# Nanobody side-chain swaps against the mRNA interferase RelE/StbE

A loop threonine, ringed by nanobody side chains in the starting model, was the most distinctive residue of the site on the bacterial mRNA interferase RelE/StbE. All structures and binding changes described here came from computation, not experiment.

Target sequence: MPFEILYHPDVKLYDLQNIDKKTREKIKNVIEKRLRVAPQHYGKPLRKTLKGYWKLRVGDYRVVFKISGDEIWILGIIHRKDVY

Starting nanobody (VHH): QVQLVESGGGLVQAGGSLRLSCAASGNIRSVNAMGWYRQTPGSQRELVATILGLKYFGAGNTNYVDSVKGRFTISGDNAKNTVYLQMSSLKPEDTAVYYCNLVADPSNTDGEYDYWGQGTQVTVSS

This is the structural model for those sequences.
Amino acid sequence: MPFEILYHPDVKLYDLQNIDKKTREKIKNVIEKRLRVAPQHYGKPLRKTLKGYWKLRVGDYRVVFKISGDEIWILGIIHRKDVY
Amino acid sequence: QVQLVESGGGLVQAGGSLRLSCAASGNIRSVNAMGWYRQTPGSQRELVATILGLKYFGAGNTNYVDSVKGRFTISGDNAKNTVYLQMSSLKPEDTAVYYCNLVADPSNTDGEYDYWGQGTQVTVSS
């Protein structure tokens, strides 16, 4: 069964607001294409403090997500530069 | 670059409550993860609770170790860059030094940008 992709409101309000429309569409497209059908194949599980969360690489962006039943929550879309 | 200061520990009788605080200062990125660990002598630090991102604490994306579910609550205050651990129905086995942890790079698993506080002692008497 395909998963339902849900974006946390803070991702919409903060993470996406500084990303141009073309790049946002590319990121969303990769999320929908990969995570809807095979999140554990395309994602990498996080460790330690982030145990229970996953990441997906999309170019220079990292998508942090959580799998809950048939739902996938997109919790962060992080540019490499924003971490440092 | 980032400093974490824990407070709120102490001595409490079983069944009691304590609230731990962890104030973060310095250059804090917009997305990070924070958590509480605890440690008894001779053991490794045990993860207790996590919250994803100081700037995202309003909606709270949290996880707990099974032994504290329903008794402990992690929360945050973005305006103060502070994370709290509300501990209720405390048991003697909750006795430990509690440490605050900040993961400044949630996408990096190498631990290079992990920050730790000095710890606060929680002692639960029977």
């Amino acid at each position: 069964m395909p998963f339902e992709i849900l974006y946390h409101p803070d991702v919409k309000l903060y993470d996406l607001q500084n990303i141009d429309k073309k790049t946002r569409e590319k990121i969303k497209n990769v999320i929908e294409k990969r995570l809807r059908v095979a999140p554990q194949h395309y994602g990498k599980p996080l460790r330690k403090t982030l145990k229970g969360y996953w990441k997906l690489r999309v170019g220079d962006y990292r998508v942090v997500f959580k799998i809950s039943g048939d739902e996938i929550w997109i919790l962060g879309i992080i540019h490499r530069k924003d971490v440092y | 670059q980032v400093q974490l200061v824990e407070s709120g520990g102490g001595l409490v009788q079983a069944g009691g409550s304590l609230r731990l605080s962890c104030a973060a200062s310095g250059n804090i990125r917009s997305v990070n993860a924070m958590g509480w660990y605890r440690q008894t002598p001779g053991s490794q630090r045990e993860l207790v609770a996590t919250i994803l991102g100081l700037k995202y604490f309003g909606a709270g994306n949290t996880n707990y170790v099974d032994s504290v579910k329903g008794r402990f609550t992690i929360s945050g205050d973005n305006a103060k860059n502070t994370v709290y651990l509300q501990m209720s129905s405390l048991k003697p086995e909750d006795t430990a030094v509690y440490y605050c942890n900040l993961v400044a790079d949630p996408s990096n698993t190498d631990g290079e940008y992990d920050y730790w506080g000095q710890g606060t002692q929680v002692t639960v008497s029977s």

Numbering ran sequentially along each chain, not by an antibody scheme. The threonine, target T49, met binder Y37, L47, T50, N101 and V103. Elsewhere, binder R29 lay against target V83 and Y84, and binder Y56 against target D10 and Y14. Each mutant was made from the best design so far, the incumbent, and compared with it.

## G35M+D105N+P106I

G35M+D105N+P106I was predicted to impair binding and was dropped. In the incumbent, binder G35 grazed target T49, while the CDR3 residues D105 and P106 rested on target V83 and on L50 and I78, respectively. The mutant could not be placed reliably, leaving the cause open.

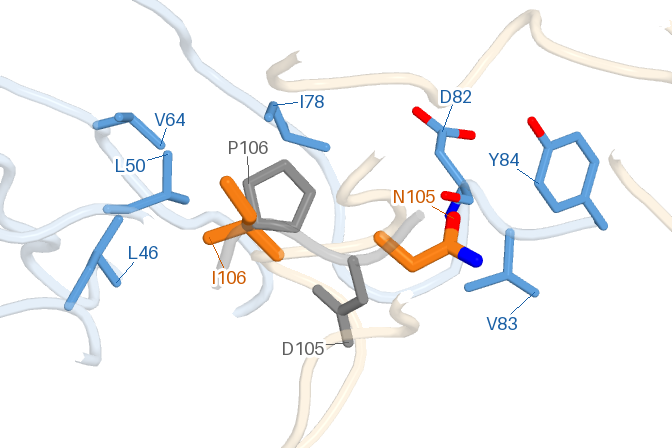
P106I and D105N near target L50, I78 and V83, with old side chains gray, new ones orange and target residues blue. In every panel, a dashed line is a polar contact in that particular model; only those that persist from model to model count as bonds in the text.

## R29Y+T109D

With R29Y+T109D, computed binding went up, and the mutant became the incumbent. In CDR1, Y29 covered target V83 and Y84 as arginine had. In CDR3, D109 stayed against target L46 and replaced a backbone hydrogen bond to target R47 with a salt bridge. Binder D105 also gained a salt bridge, to target R62. Charge pairing plausibly helped, although neither swap was tested alone.

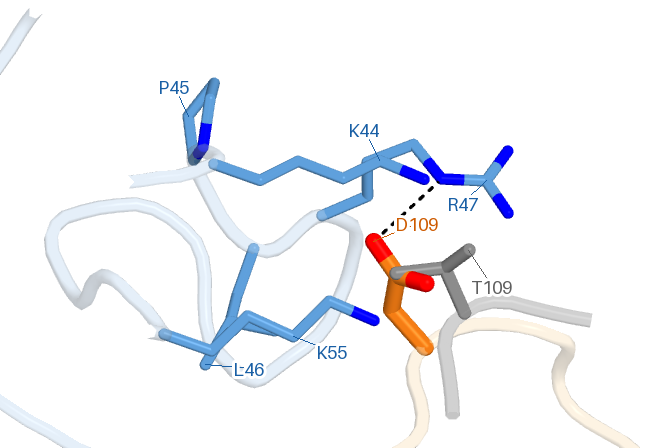
T109D beside target L46, R47 and K55.

## A33P+P106V

A33P+P106V sent computed binding sharply down. Both original binder residues had leaned on target L50, and the mutant had no dependable pose. Adding one proline and removing another may have reshaped CDR1 and CDR3.

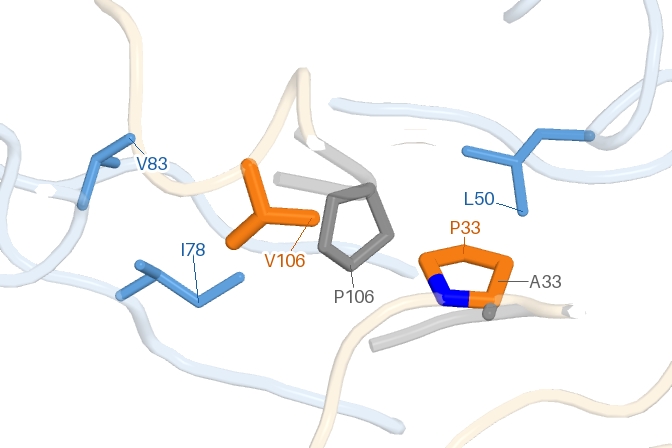
P106V and A33P with target L50, I78 and V83.

## Y56R+V103T+E112Q

Y56R+V103T+E112Q was predicted to improve binding greatly and was carried forward. In CDR2, R56 traded packing on target Y14 for a salt bridge with target D15. In CDR3, T103 kept valine's branched shape but added a hydroxyl, hydrogen-bonding to target T49 and fitting against K48 and L50. Binder Q112 met target L46, R47 and K48, where glutamate had made no lasting contact.

The pose shifted, and binder S30 gained hydrogen bonds to the backbone of target D82 and V83. Any of the swaps could have contributed.

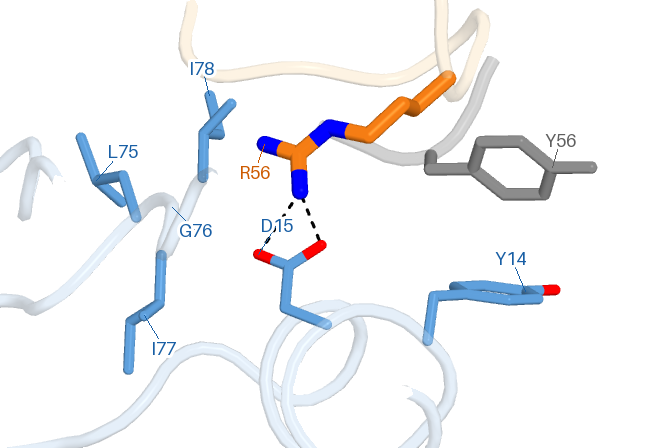
Y56R beside target Y14 and D15.

## Y29S

Y29S was predicted to impair binding severely. The binder's tyrosine had spanned target V83 and Y84, whereas serine only brushed V83. Neighboring binder S30 lost its hydrogen bonds to the target backbone, suggesting that the ring also steadied this stretch of CDR1.

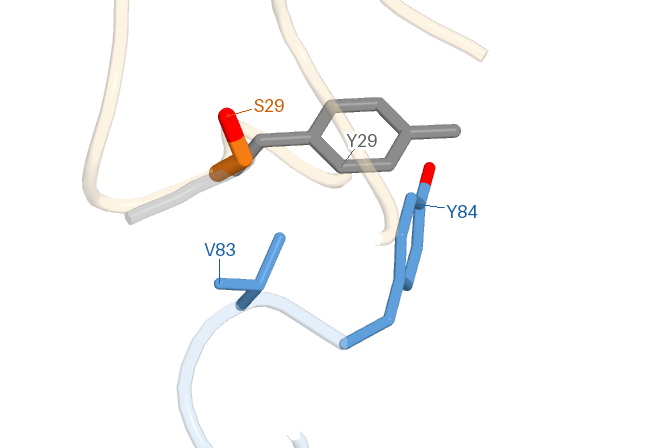
Y29S next to target V83 and Y84.

## N27F+D114G

After N27F+D114G, computed binding fell steeply. Binder N27 in CDR1 had contacted target Y84, and binder D114 in CDR3 had contacted target K48. Removing an acid beside a lysine was a possible cost, but no trustworthy pose was available to confirm it.

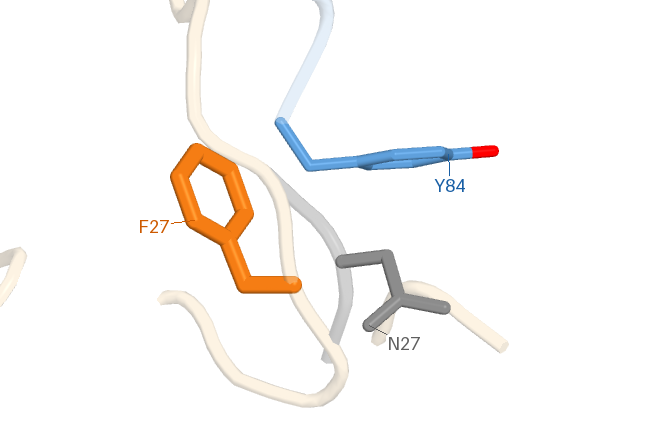
N27F beside target Y84.

## L52I+N108R

L52I+N108R lowered computed binding by a wide margin. In CDR2, I52 retained leucine's contact with target Y53 but lost target L75. In CDR3, R108 skimmed target L50, whereas asparagine had skimmed target R62. Lost packing or added positive charge near a basic surface could have been responsible.

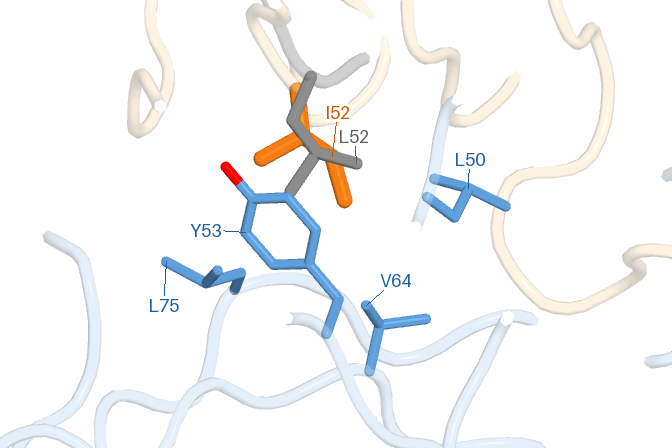
L52I among target L50, Y53, V64 and L75.

## Y29D+G35N+F57G

For Y29D+G35N+F57G, the prediction was a large loss of binding. Binder D29 let go of target V83 and Y84, consistent with a small charged group suiting that patch poorly. Binder N35 gained a hydrogen bond to target T49, but binder Y37 and T50 lost their hold on it. Binder G57 made only glancing contact with target D10.

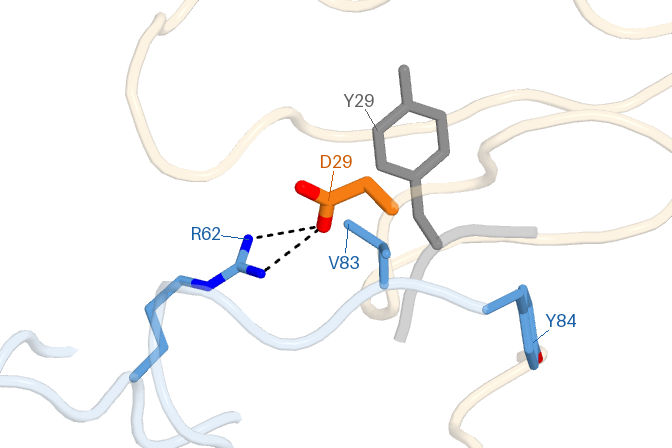
Y29D with target R62, V83 and Y84.

## Y29S+L52I+N101D

Y29S+L52I+N101D was predicted to impair binding heavily. The swaps altered the binder residues facing target V83 and Y84, Y53 and L75, and T49, respectively, and no reliable pose emerged. Y29S had been costly alone, so the result said little about N101D.

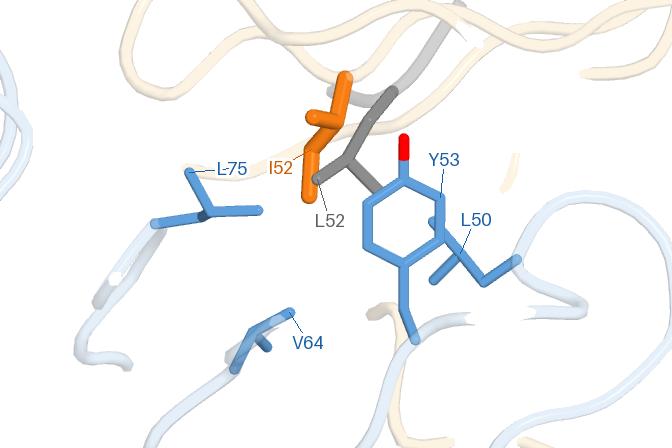
L52I near target Y53 and L75.

## A33M+L52M

With A33M+L52M, computed binding went far down. Binder M33 reached target L50 and Y53 instead of T49 and L50, while binder M52 left target Y53 and only grazed V64 and L75. The pose shifted, and binder Y37 and N101 lost their hydrogen bonds to target T49. The longer side chains may have pushed the binder off that threonine.

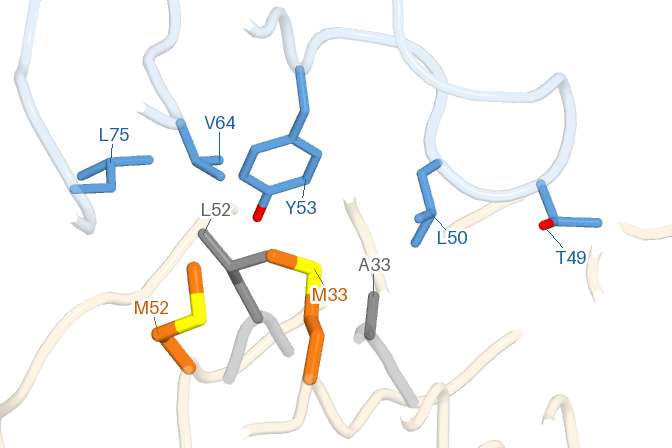
L52M and A33M with target T49, L50, Y53 and L75.

## S30G+L52H+Y113D

S30G+L52H+Y113D brought a large drop in computed binding. Binder G30 bonded to the backbone of target Y84 in place of D82 and V83, and binder H52 kept target Y53 but lost L75. Binder position 113 had no stable target contact before or after, so the contacts pointed toward the other swaps without separating them.

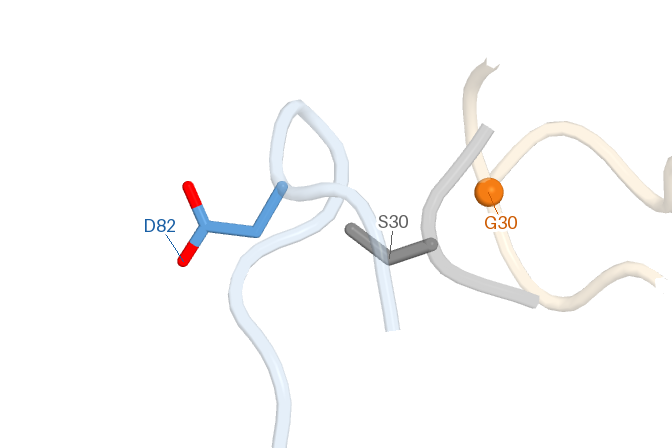
S30G beside target D82.

## G35Y+N101F+S107G

G35Y+N101F+S107G was predicted to impair binding strongly. Binder G35 and N101 had bordered target T49, the latter through a hydrogen bond, and binder S107 had touched target R80. Aromatic rings might have crowded the threonine, but the mutant's placement was too uncertain to tell.

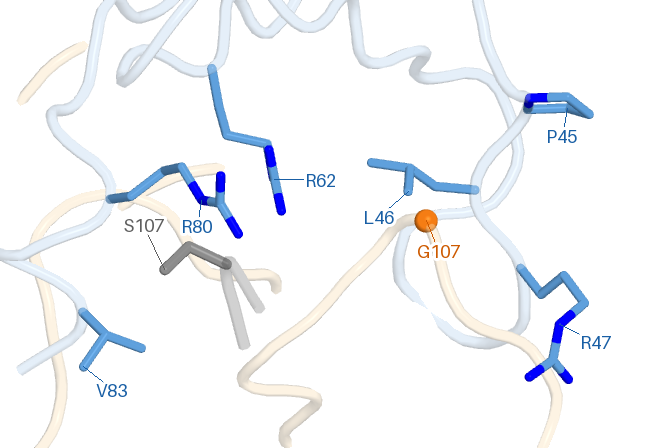
S107G with target L46, R62 and R80.

## Y29W+T50D+L52F

Y29W+T50D+L52F drove computed binding far down. It enlarged the binder side chains facing target V83 and Y84 and target Y53 and L75, and put a charge where binder T50 had met target T49. Without a credible pose, crowding could not be distinguished from the cost of burying an acid.

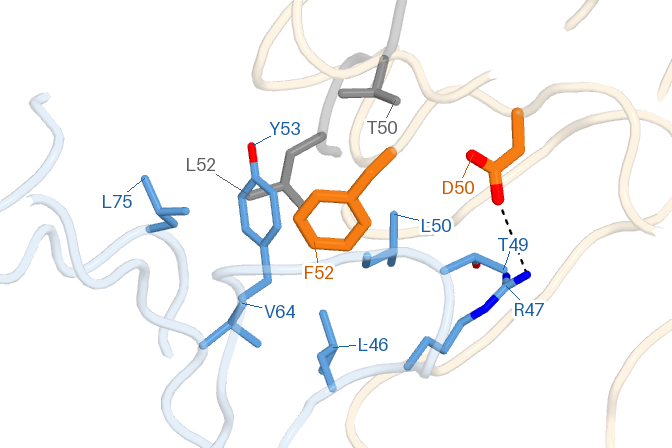
L52F and T50D near target T49, Y53 and L75.

## N32F+T103K

Under N32F+T103K, computed binding dropped sharply. Binder N32 had scarcely reached target L50, but binder T103 had nestled against target K48, T49 and L50. A long, positive lysine probably fitted this basic loop poorly, though the mutant gave no firm structure to inspect.

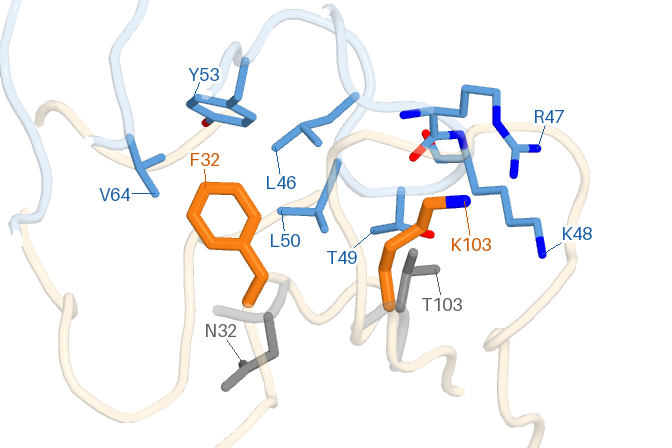
T103K and N32F with target K48, T49 and L50.

## L54I

L54I was predicted to improve binding, and this mutant became the incumbent. The CDR2 leucine had made no consistent contact, whereas isoleucine settled onto target strand residues V64, L75, G76 and I78. Binder R56 also gained packing on target Y14. Because the two isomers are alike in size and hydrophobicity, the gain probably came from shape, with branching nearer the backbone suiting this nonpolar patch.

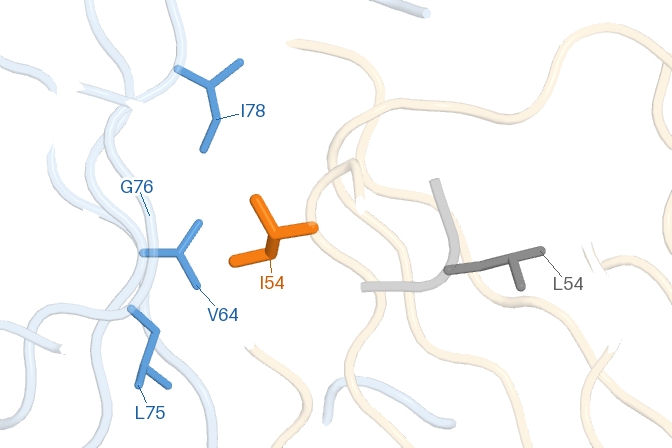
L54I with target V64, L75, G76 and I78.

## L52I

With L52I alone, computed binding went down. Binder I52 kept target Y53 but exchanged L75 for L50, and binder T103 lost its hydrogen bond to the backbone of target T49. The swap that had helped at position 54 thus hurt here, where leucine's shape seemed better able to bridge target Y53 and L75.

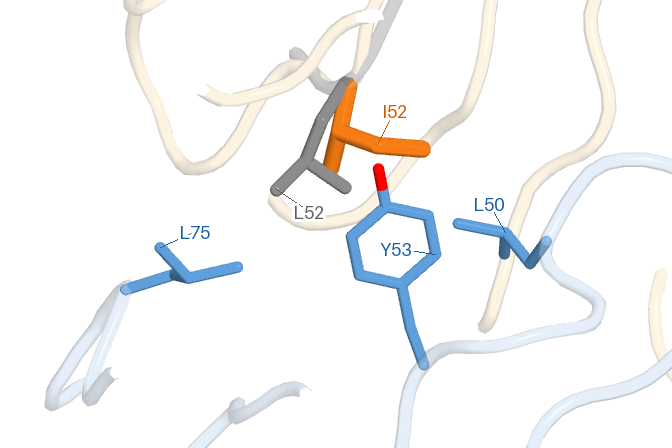
L52I beside target L50, Y53 and L75.

## Y29S

Y29S, now made alongside binder I54, was again predicted to impair binding greatly. Serine made only marginal contact with target V83 and Y84, and binder V31 and D105 lost packing elsewhere. The added CDR2 contacts evidently did not make the ring dispensable.

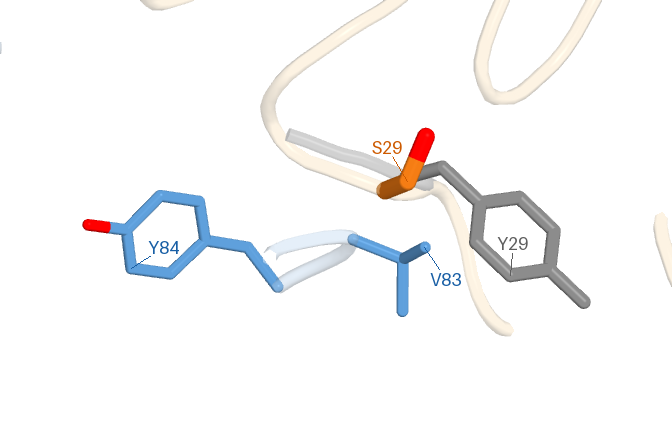
Y29S with target V83 and Y84.

## S107A

S107A reduced computed binding. The backbone of binder S107 had hydrogen-bonded to target K55 and R62, whereas A107 rested on target R80. Binder D110 gained a salt bridge to target K55, but binder R56 lost its bridge to target D15. Alanine has the same backbone groups as serine, so the effect probably arose through CDR3 conformation.

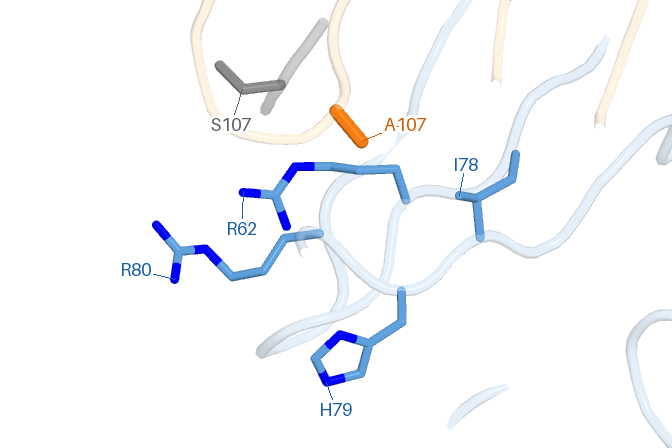
S107A near target R62 and R80.

## R56H+T103V

R56H+T103V was predicted to impair binding severely. Binder H56 stayed on target Y14 without the salt bridge to D15, and binder V103 touched target T49 without hydrogen bonds. The pose shifted, and binder S30 lost its bonds to the target backbone. This supported a role for the charge at 56, the hydroxyl at 103, or both.

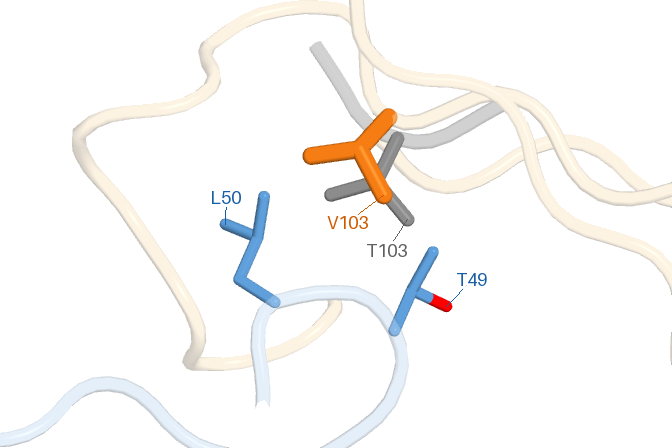
T103V beside target T49 and L50.

## R29Y+L54I+Y56R+V103T+T109D+E112Q

The best design carried these swaps. Its predicted binding was far better than that of the start, and its interface was modelled with confidence.

Final nanobody: QVQLVESGGGLVQAGGSLRLSCAASGNIYSVNAMGWYRQTPGSQRELVATILGIKRFGAGNTNYVDSVKGRFTISGDNAKNTVYLQMSSLKPEDTAVYYCNLTADPSNDDGQYDYWGQGTQVTVSS

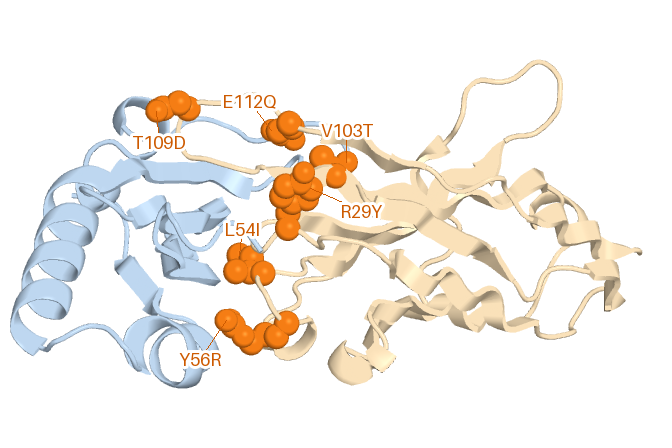
The whole final complex, with the target pale blue, the binder pale orange and side chains that differ from the start as orange spheres.

## What the predictions favored

Around target T49, the predictions favored a close polar fit: hydrogen bonds from binder Y37, N101 and T103, with small residues at 33 and 35. The nonpolar patches called for particular shapes, namely binder Y29 over target V83 and Y84, binder L52 across target Y53 and L75, and binder I54 on target V64, L75, G76 and I78. These three choices, along with serine at binder 107, were supported by single swaps.

The favored design also matched charges, pairing binder R56 with target D15, binder K55 with target D82, binder D105 with target K55 and R62, and binder D114 with target K48. Binder S30 and Q112 bonded to the target backbone. Support for R56, T103, D109 and Q112 in the binder came only from combined swaps.

The predictions disfavored small polar residues at binder 29, replacement of binder L52, and alanine at 107. Mutants that brought extra bulk or charge next to target T49 also lost predicted binding, although each carried more than one swap.